# Redesigning a nanobody against a Marinoscillum J domain-containing protein

Target, a J domain-containing protein from Marinoscillum (possibly one domain of it): MNLRAYLIGKKIDPDRLKSNESDLYKSFNIIFSQMHPDSFTAQKLFLINKLRRKYRLEKEPEENAVKQVKKVKPKIVPRLK

Starting nanobody: EVQLVESGGGVVQPGGSLRLSCAASGSSVSDNDVAWYRQAPGKQRELVALITDSGGTYSADSVKGRFTISRVNAKDTVYLQMNSLRPEDTALYYCYMNDFASEEDLDYWGQGTLVTVSS

Predicted structure:
Amino acid sequence: MNLRAYLIGKKIDPDRLKSNESDLYKSFNIIFSQMHPDSFTAQKLFLINKLRRKYRLEKEPEENAVKQVKKVKPKIVPRLK
Amino acid sequence: EVQLVESGGGVVQPGGSLRLSCAASGSSVSDNDVAWYRQAPGKQRELVALITDSGGTYSADSVKGRFTISRVNAKDTVYLQMNSLRPEDTALYYCYMNDFASEEDLDYWGQGTLVTVSS
Repeated sequence: MNLRAYLIGKKIDPDRLKSNESDLYKSFNIIFSQMHPDSFTAQKLFLINKLRRKYRLEKEPEENAVKQVKKVKPKIVPRLK
Repeated sequence: EVQLVESGGGVVQPGGSLRLSCAASGSSVSDNDVAWYRQAPGKQRELVALITDSGGTYSADSVKGRFTISRVNAKDTVYLQMNSLRPEDTALYYCYMNDFASEEDLDYWGQGTLVTVSS
């Protein structure tokens, strides 16, 4: 599996990531080639989530793609970096 | 409303075993990444184990061969089987799920379950 296919599977737009985070994208190519994809996910989990929220792989929305959803936050919020 | 509830923590002697459970309500564990983290007093939170949406697993080197993560989709539950426990495994263990299958893409943390390994 290559980085592009991995990113698509995580619902991350690889072209937007490459264009907007070029140094990070180069770093990811090197690191991803050196480890199993599940290890990459484990080591980069919160970063992958942050990047997906910024560069989510889009598909054209169907009509009425409404998402009024109540947020539920854990009450125990440990230190995150 | 999505909630993660951990259970199975407790006090155990070195060499003993515990099984932690992370039960999800309001969402499914089958399409998402679910992880166990732990935090010992005065230390940073660390990843212990991960099960991905595809069913692949990862365990940190410090627990490799001793801890096994698994998922039972019919119960919406992820387990951490902890064997050959050592005093350095003493920590508060947290379940984490990122619901990336949903467009809301929210993070969920459990309240934590305490594991104490002590003679």

The site comprises target G9, K10, D38, S39, T41, A42, L45, F46, I48, N49, R52 and R53 in helices, and K11 and R56 in loops. Lysines and arginines surround a hydrophobic patch, which the binder's framework Y37 and W109 help cover.

All structures and binding effects here are computed, not measured. Binder numbering is sequential, not an antibody scheme. Each variant is built on the incumbent, the best design so far, and its changes are kept only if it takes over.

## G56P, Y58V, Y96I, L106E

In CDR2, G56 grazes target D38 and Y58 rests on target S39 and A42. In CDR3, Y96 covers target L45 and F46 and hydrogen-bonds to N49, while L106 meets target K71. Which way does predicted affinity move?

Result: Sharply downward. No reliable complex emerges. Removing two aromatic rings may uncover too much surface, and proline may strain CDR2.

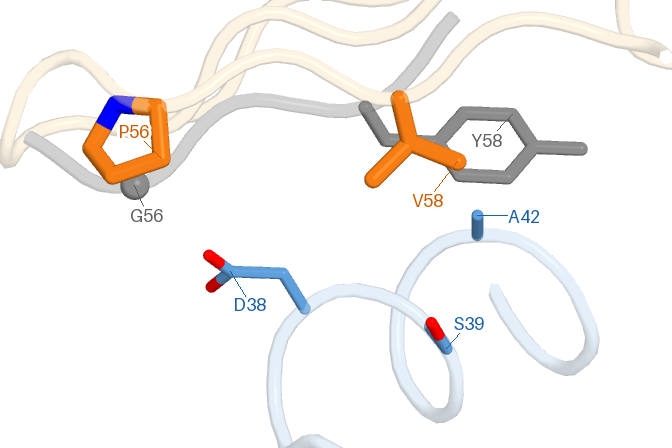
Y58V and G56P near target D38, S39 and A42, with old side chains gray, new ones orange and target residues blue. These views use one predicted model apiece and draw its polar contacts as dashes; the text counts only contacts that most of the models share.

## T57Y, N98K, E104D, L106V

T57 brushes target D38, N98 hydrogen-bonds to target R52, and E104 and L106 touch target V69 and K71. Are these changes bad news for binding?

Result: Yes, very bad news in the prediction, with no dependable pose. A lysine facing target R52 plausibly brings charge repulsion.

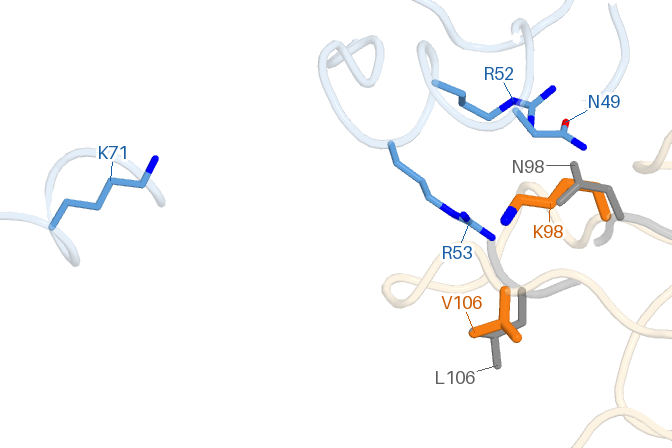
N98K and L106V with target N49, R52, R53 and K71.

## N32S, Y58P, F100I

N32, in CDR1, has no lasting contact. Y58 lies on target S39 and A42, and F100 on target K10, K11 and R52. What does this trio do to affinity?

Result: It raises predicted affinity, and the variant becomes the incumbent. S32 stays free, I100 keeps phenylalanine's contacts, and P58 sits on target D38 and A42. Binder T52 gains a hydrogen bond to target D38 and packing on T41, while binder D33 reaches target L45. Compact proline may let CDR2 settle closer.

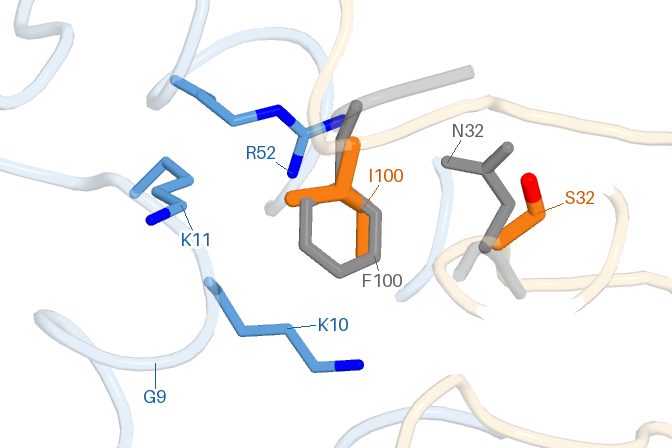
F100I and N32S with target G9, K10, K11 and R52.

## G56S, D99L, E103D, L106G

G56, E103 and L106 only skim target D38, R56 and R53, respectively, and D99 has no regular partner. What would you expect from changing them?

Result: Expect much weaker binding. The model cannot place the binder reliably. Such faint contacts do not explain this, though CDR2 may need glycine's backbone freedom.

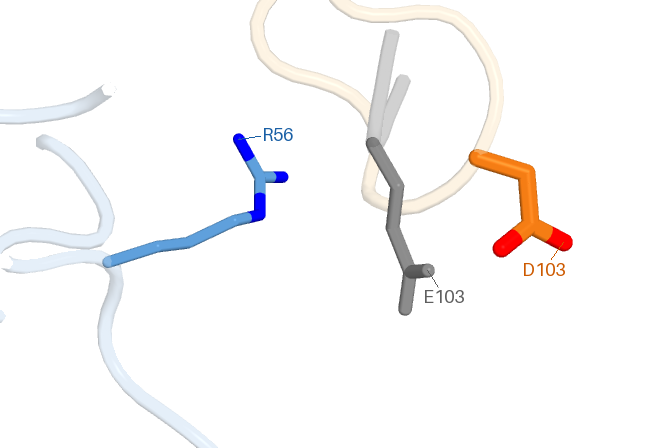
E103D near target R56, overlaid on the earlier pose.

## N98D, S102D, E103D

N98 hydrogen-bonds to target R52. The backbone of S102 bonds to target R56, which E103 grazes. In what direction, if any, does binding move?

Result: Upward, as modelled, and all three changes are kept. D98 forms a salt bridge with target R52 and a hydrogen bond to N49, while D102 and D103 only brush target R56. Binder Y96 loses its bond to target N49, and backbone bonds to R56 disappear. The new charge pair probably outweighs these losses, though it is not tested alone.

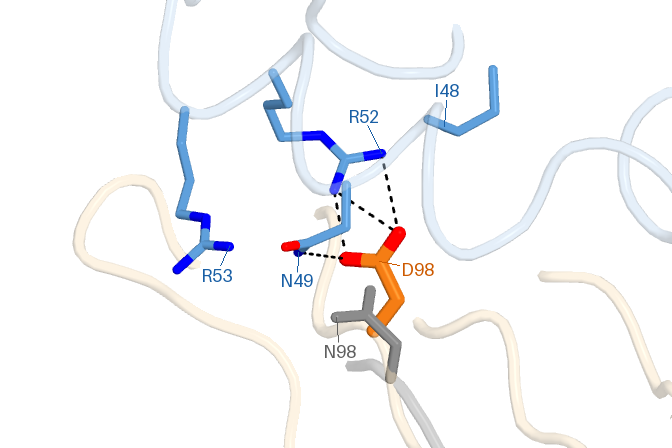
N98D with target I48, N49, R52 and R53.

## T52R, G56R, D99Q

T52 hydrogen-bonds to target D38 and packs against T41. G56 skims target D38, and D99 is unengaged. True or false: this variant binds less well than the incumbent?

Result: True, far less well by prediction, and without a credible pose. Arginine could pair with target D38, but two may be too bulky here and repelled by target K10.

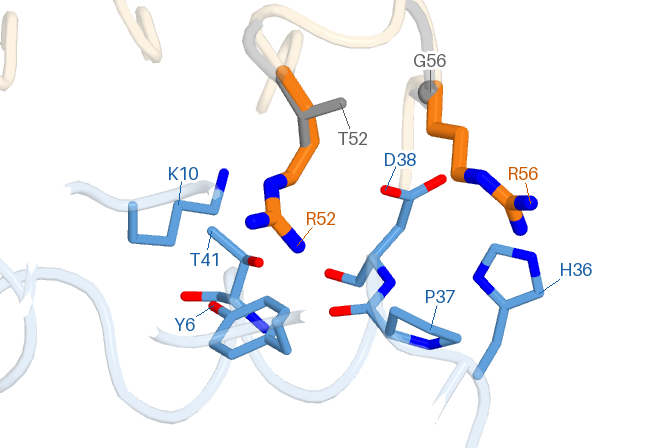
T52R and G56R on the earlier pose, near target K10, D38 and T41.

## S27P, L50Y, G56S

S27, in CDR1, holds no steady contact. L50, in CDR2, covers target T41, A42 and L45, and G56 grazes target D38. Which way does affinity go?

Result: Steeply downward in the model, which finds no convincing complex. Tyrosine may overfill leucine's space, but G56S is also suspect, appearing in a second large drop.

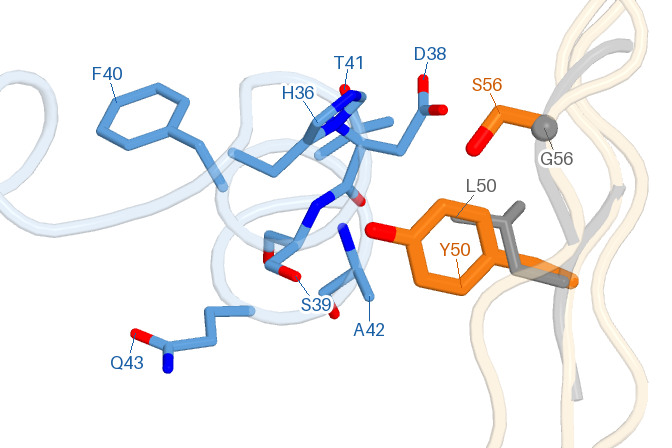
L50Y and G56S on the earlier pose, near target D38, T41 and A42.

## D98E, I100L, L106V

D98 engages target N49 and R52, I100 lies against target K10, K11 and R52, and L106 brushes target N49 and R53. Are these conservative changes bad news?

Result: Yes, predicted binding is much weaker. The pose shifts. E98 pairs with target R52 and R53 but loses the N49 hydrogen bond. L100 packs only on target K10, although its backbone bonds to R56, and binder D33 and L50 leave target L45. Side-chain length and branching seem to matter even when charge is preserved.

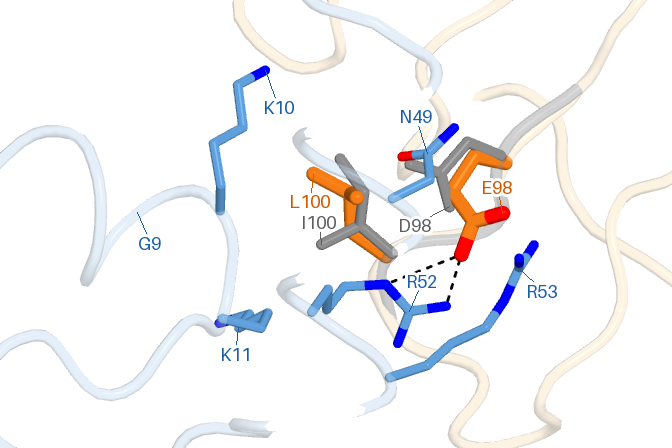
I100L and D98E with target K10, K11, N49, R52 and R53, the old binder overlaid on the new pose.

## L50Q, D53L, P58N, D99W

L50 and P58 flank target A42, D53 forms a salt bridge with target K10, and D99 has no partner. What do these changes do to affinity?

Result: They greatly reduce predicted affinity, leaving no trustworthy pose. Likely costs are the lost charge pair and polar amides against a nonpolar surface.

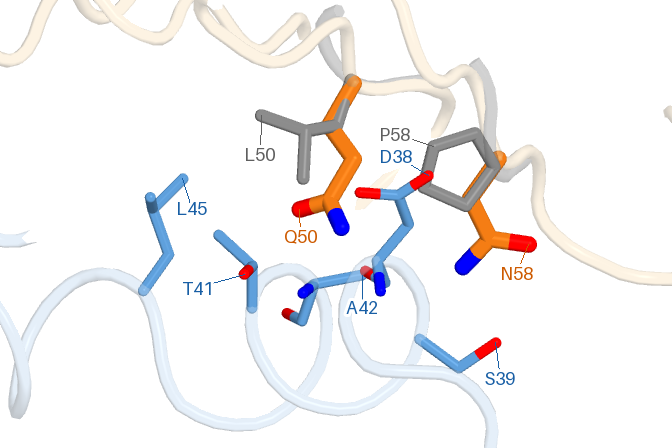
L50Q and P58N on the earlier pose, near target D38, T41, A42 and L45.

## Y96K, D102Y, D103W

Y96 covers target L45 and F46, while D102 and D103 lightly touch target R56. What would you expect of this variant?

Result: Expect far weaker binding, with no reliable docking. Lysine probably suits the hydrophobic patch poorly, and the loss of two acids reduces attraction to a basic target.

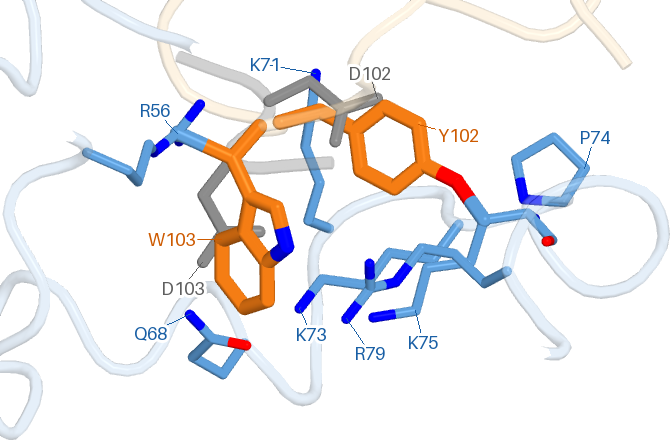
D103W and D102Y with target R56, Q68, K71 and K73.

## T57G, D99L, L106G, D107G

T57 and D99 lack steady contacts. L106 skims target N49 and R53, and D107 packs against target N49. In what direction, if any, does binding move?

Result: Upward in the prediction, making this the incumbent. The pose shifts, G57's backbone hydrogen-bonds to target D38, and binder D105 gains a salt bridge with target R53. Binder D33 trades target L45 for T41, and binder L47 leaves target A42. L99 stays free, while G106 and G107 only graze target N49.

The glycines may let both loops fit more closely. D99L, L106G and E103D are now all accepted, which points to G56S as the likely problem in their earlier combination.

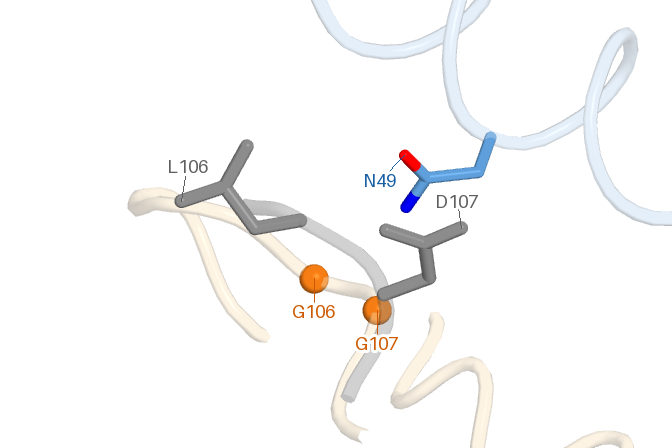
D107G and L106G near target N49, the old binder overlaid on the new pose.

## V29L, P58F, G106E

V29, in CDR1, has no lasting contact, P58 rests on target D38 and A42, and G106 brushes target N49. True or false: this variant binds less well than the incumbent?

Result: True, according to the model. F58 lies on target S39 and A42, as the original tyrosine does, while L29 and E106 add little. In the shifted pose, binder T52 loses its bond to target D38 and binder Y37 leaves target L45. The ring may hold CDR2 away.

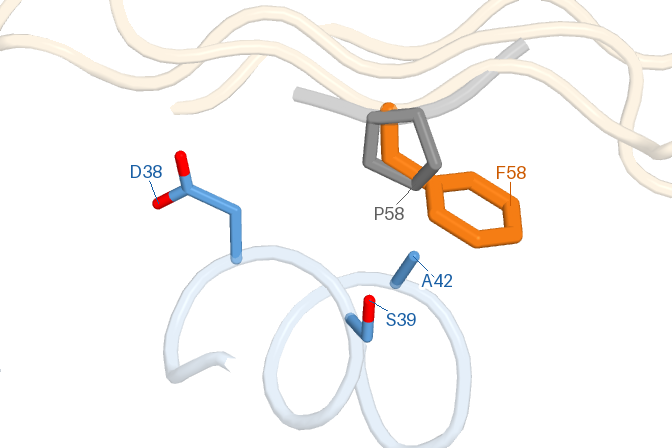
P58F with target D38, S39 and A42.

## D102Y, G106S, G107F

D102's backbone now bonds to target R56, and both glycines skim target N49. Which way does affinity move?

Result: Downward, as computed. Y102 keeps the backbone bond, S106 hydrogen-bonds to target N49, and F107 packs against it. However, the pose shifts, and binder T52 loses its bond to target D38 and its packing on T41. Contacts gained in CDR3 apparently come at CDR2's expense.

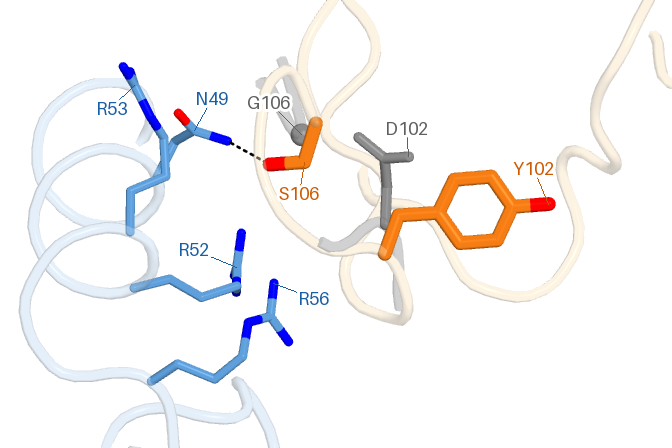
D102Y and G106S with target N49, R52, R53 and R56.

## P58G, D98S, G107I

P58 sits on target D38 and A42, D98 engages target N49 and R52, and G107 grazes target N49. Is this set bad news for binding?

Result: Yes, predicted binding falls steeply, and no pose is dependable. Serine cannot form the salt bridge, and glycine gives up proline's packing and rigidity. Either could contribute.

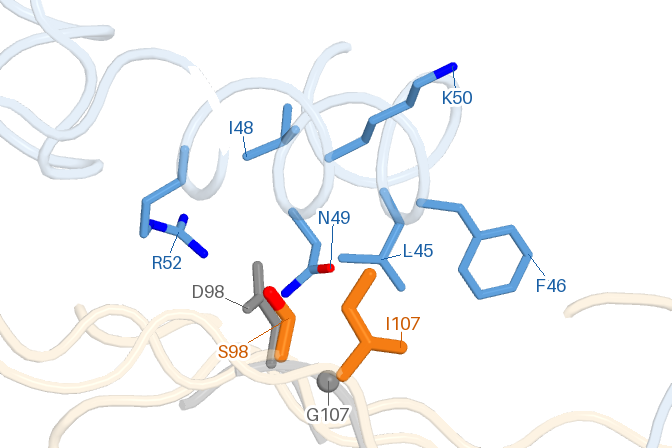
D98S and G107I on the earlier pose, near target L45, F46, N49 and R52.

## P58Y, D98N, D103P, E104Y

P58 touches target D38 and A42, and D98 pairs with target R52. D103 and E104 brush target R56 and R53, respectively. What do these changes, two of them reversions, do to affinity?

Result: They reduce predicted affinity greatly. N98 hydrogen-bonds to the backbone of target L45 but has no salt bridge. Y58 returns to target S39 and A42, and binder T52 again loses its bond to target D38. P103 and Y104 make little contact. Removing three acids probably hurts beside so many arginines.

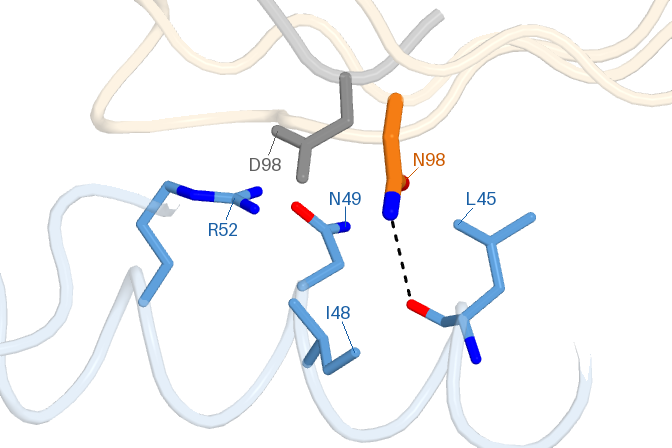
D98N with target L45, I48, N49 and R52.

## S54I, A101L, D103G

S54, in CDR2, grazes target D38, while A101 and D103 skim target R56. What would you expect here?

Result: Expect much weaker binding. I54 and G103 have no steady contact, and L101 gains nothing. As the pose shifts, binder T52, G57 and I100 lose contacts with target T41, D38 and K10, respectively. Peripheral residues may help position the ones that bind.

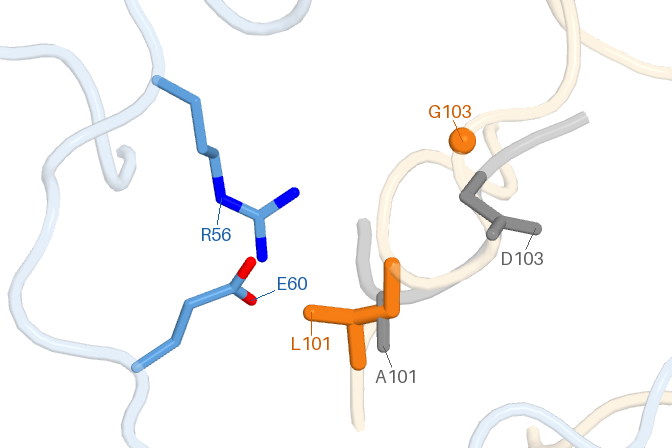
A101L and D103G near target R56 and E60, the old binder overlaid on the new pose.

## D53G, G56D, Y96F

D53 pairs with target K10, G56 brushes target D38, and Y96 covers target L45 and F46. In what direction, if any, does binding move?

Result: Far downward in the prediction. F96 preserves the packing, but G53 loses the salt bridge and D56 puts an acid beside target D38. Binder G57's bond to that residue also disappears. The CDR2 changes are the likelier cause.

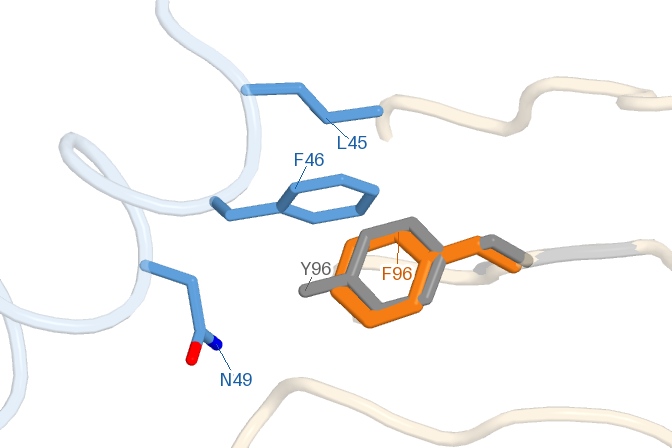
Y96F with target L45, F46 and N49.

## L50M, I100Q, D102Y, D103M

L50 covers target T41, A42 and L45, and I100 meets target K10, K11 and R52. D102's backbone bonds to target R56, which D103 grazes. True or false: this variant binds less well than the incumbent?

Result: True, as modelled. M50 keeps leucine's contacts, Y102 packs on target R56 and E60, and M103 is free. Q100 bonds to target R56 through its backbone but leaves both lysines. The pose shifts, binder S54 replaces G57 in bonding to target D38, and binder D105 swaps target R53 for R52. Lost packing and charge may outweigh the gains.

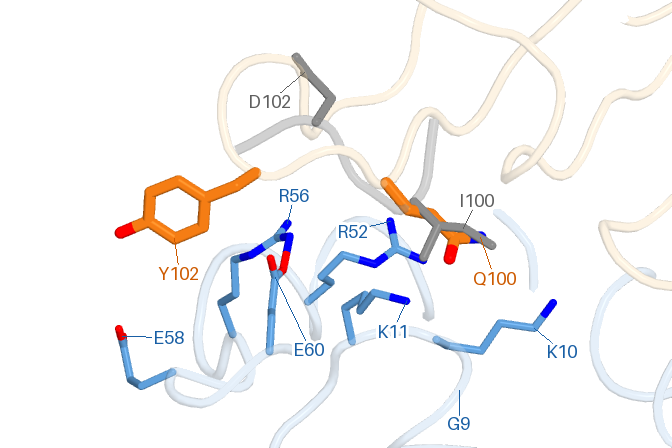
I100Q and D102Y with target K10, K11, R52, R56 and E60, the old binder overlaid on the new pose.

## T52H, E104Q, G106S

T52 hydrogen-bonds to target D38 and packs on T41. E104 and G106 skim target R53 and N49, respectively. Which way does affinity move?

Result: Sharply downward by prediction, with no credible complex. Histidine, like arginine before it, may be too large for threonine's place.

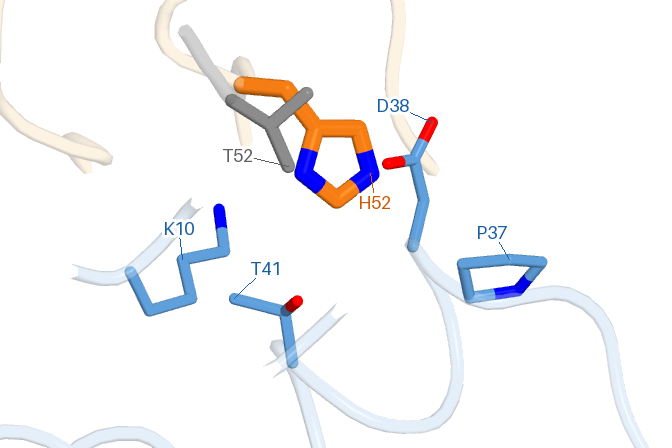
T52H on the earlier pose, near target K10, P37, D38 and T41.

## The final design and what the target wants

The best design carries N32S, T57G, Y58P, N98D, D99L, F100I, S102D, E103D, L106G and D107G. It is predicted to bind far better than the start, with a confidently modelled interface.

Final sequence: EVQLVESGGGVVQPGGSLRLSCAASGSSVSDSDVAWYRQAPGKQRELVALITDSGGGPSADSVKGRFTISRVNAKDTVYLQMNSLRPEDTALYYCYMDLIADDEDGGYWGQGTLVTVSS

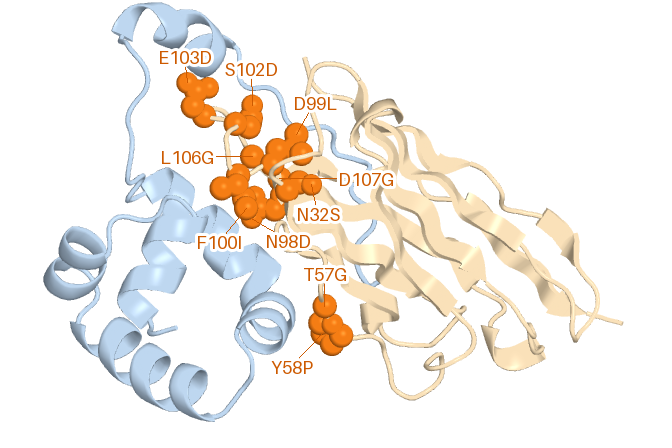
The final complex, with the target pale blue, the binder pale orange and changed side chains as orange spheres.

The predictions favor a hydrophobic center bordered by acids. Binder Y37, L50, Y96 and W109 cover the patch around target L45 and F46, and I100 lies against target K10, K11 and R52. Binder D33 and D53 pair with target K10, D98 with target R52, and D105 with target R53. Aspartate at 98 appears to have both the charge for that bridge and the length to bond to target N49.

Near target D38, the predictions favor compact binder residues: T52 and G57 for hydrogen bonds, P58 for packing, and glycine at 56, where every replacement occurs in a much weaker variant. Glycines at 106 and 107 also seem to suit CDR3.

They disfavor positive charge at binder 96 or 98, bulk at 52, aromatic rings at 58, and removal of the salt-bridging acids. Because the changes always come in groups, each single-position preference remains an inference.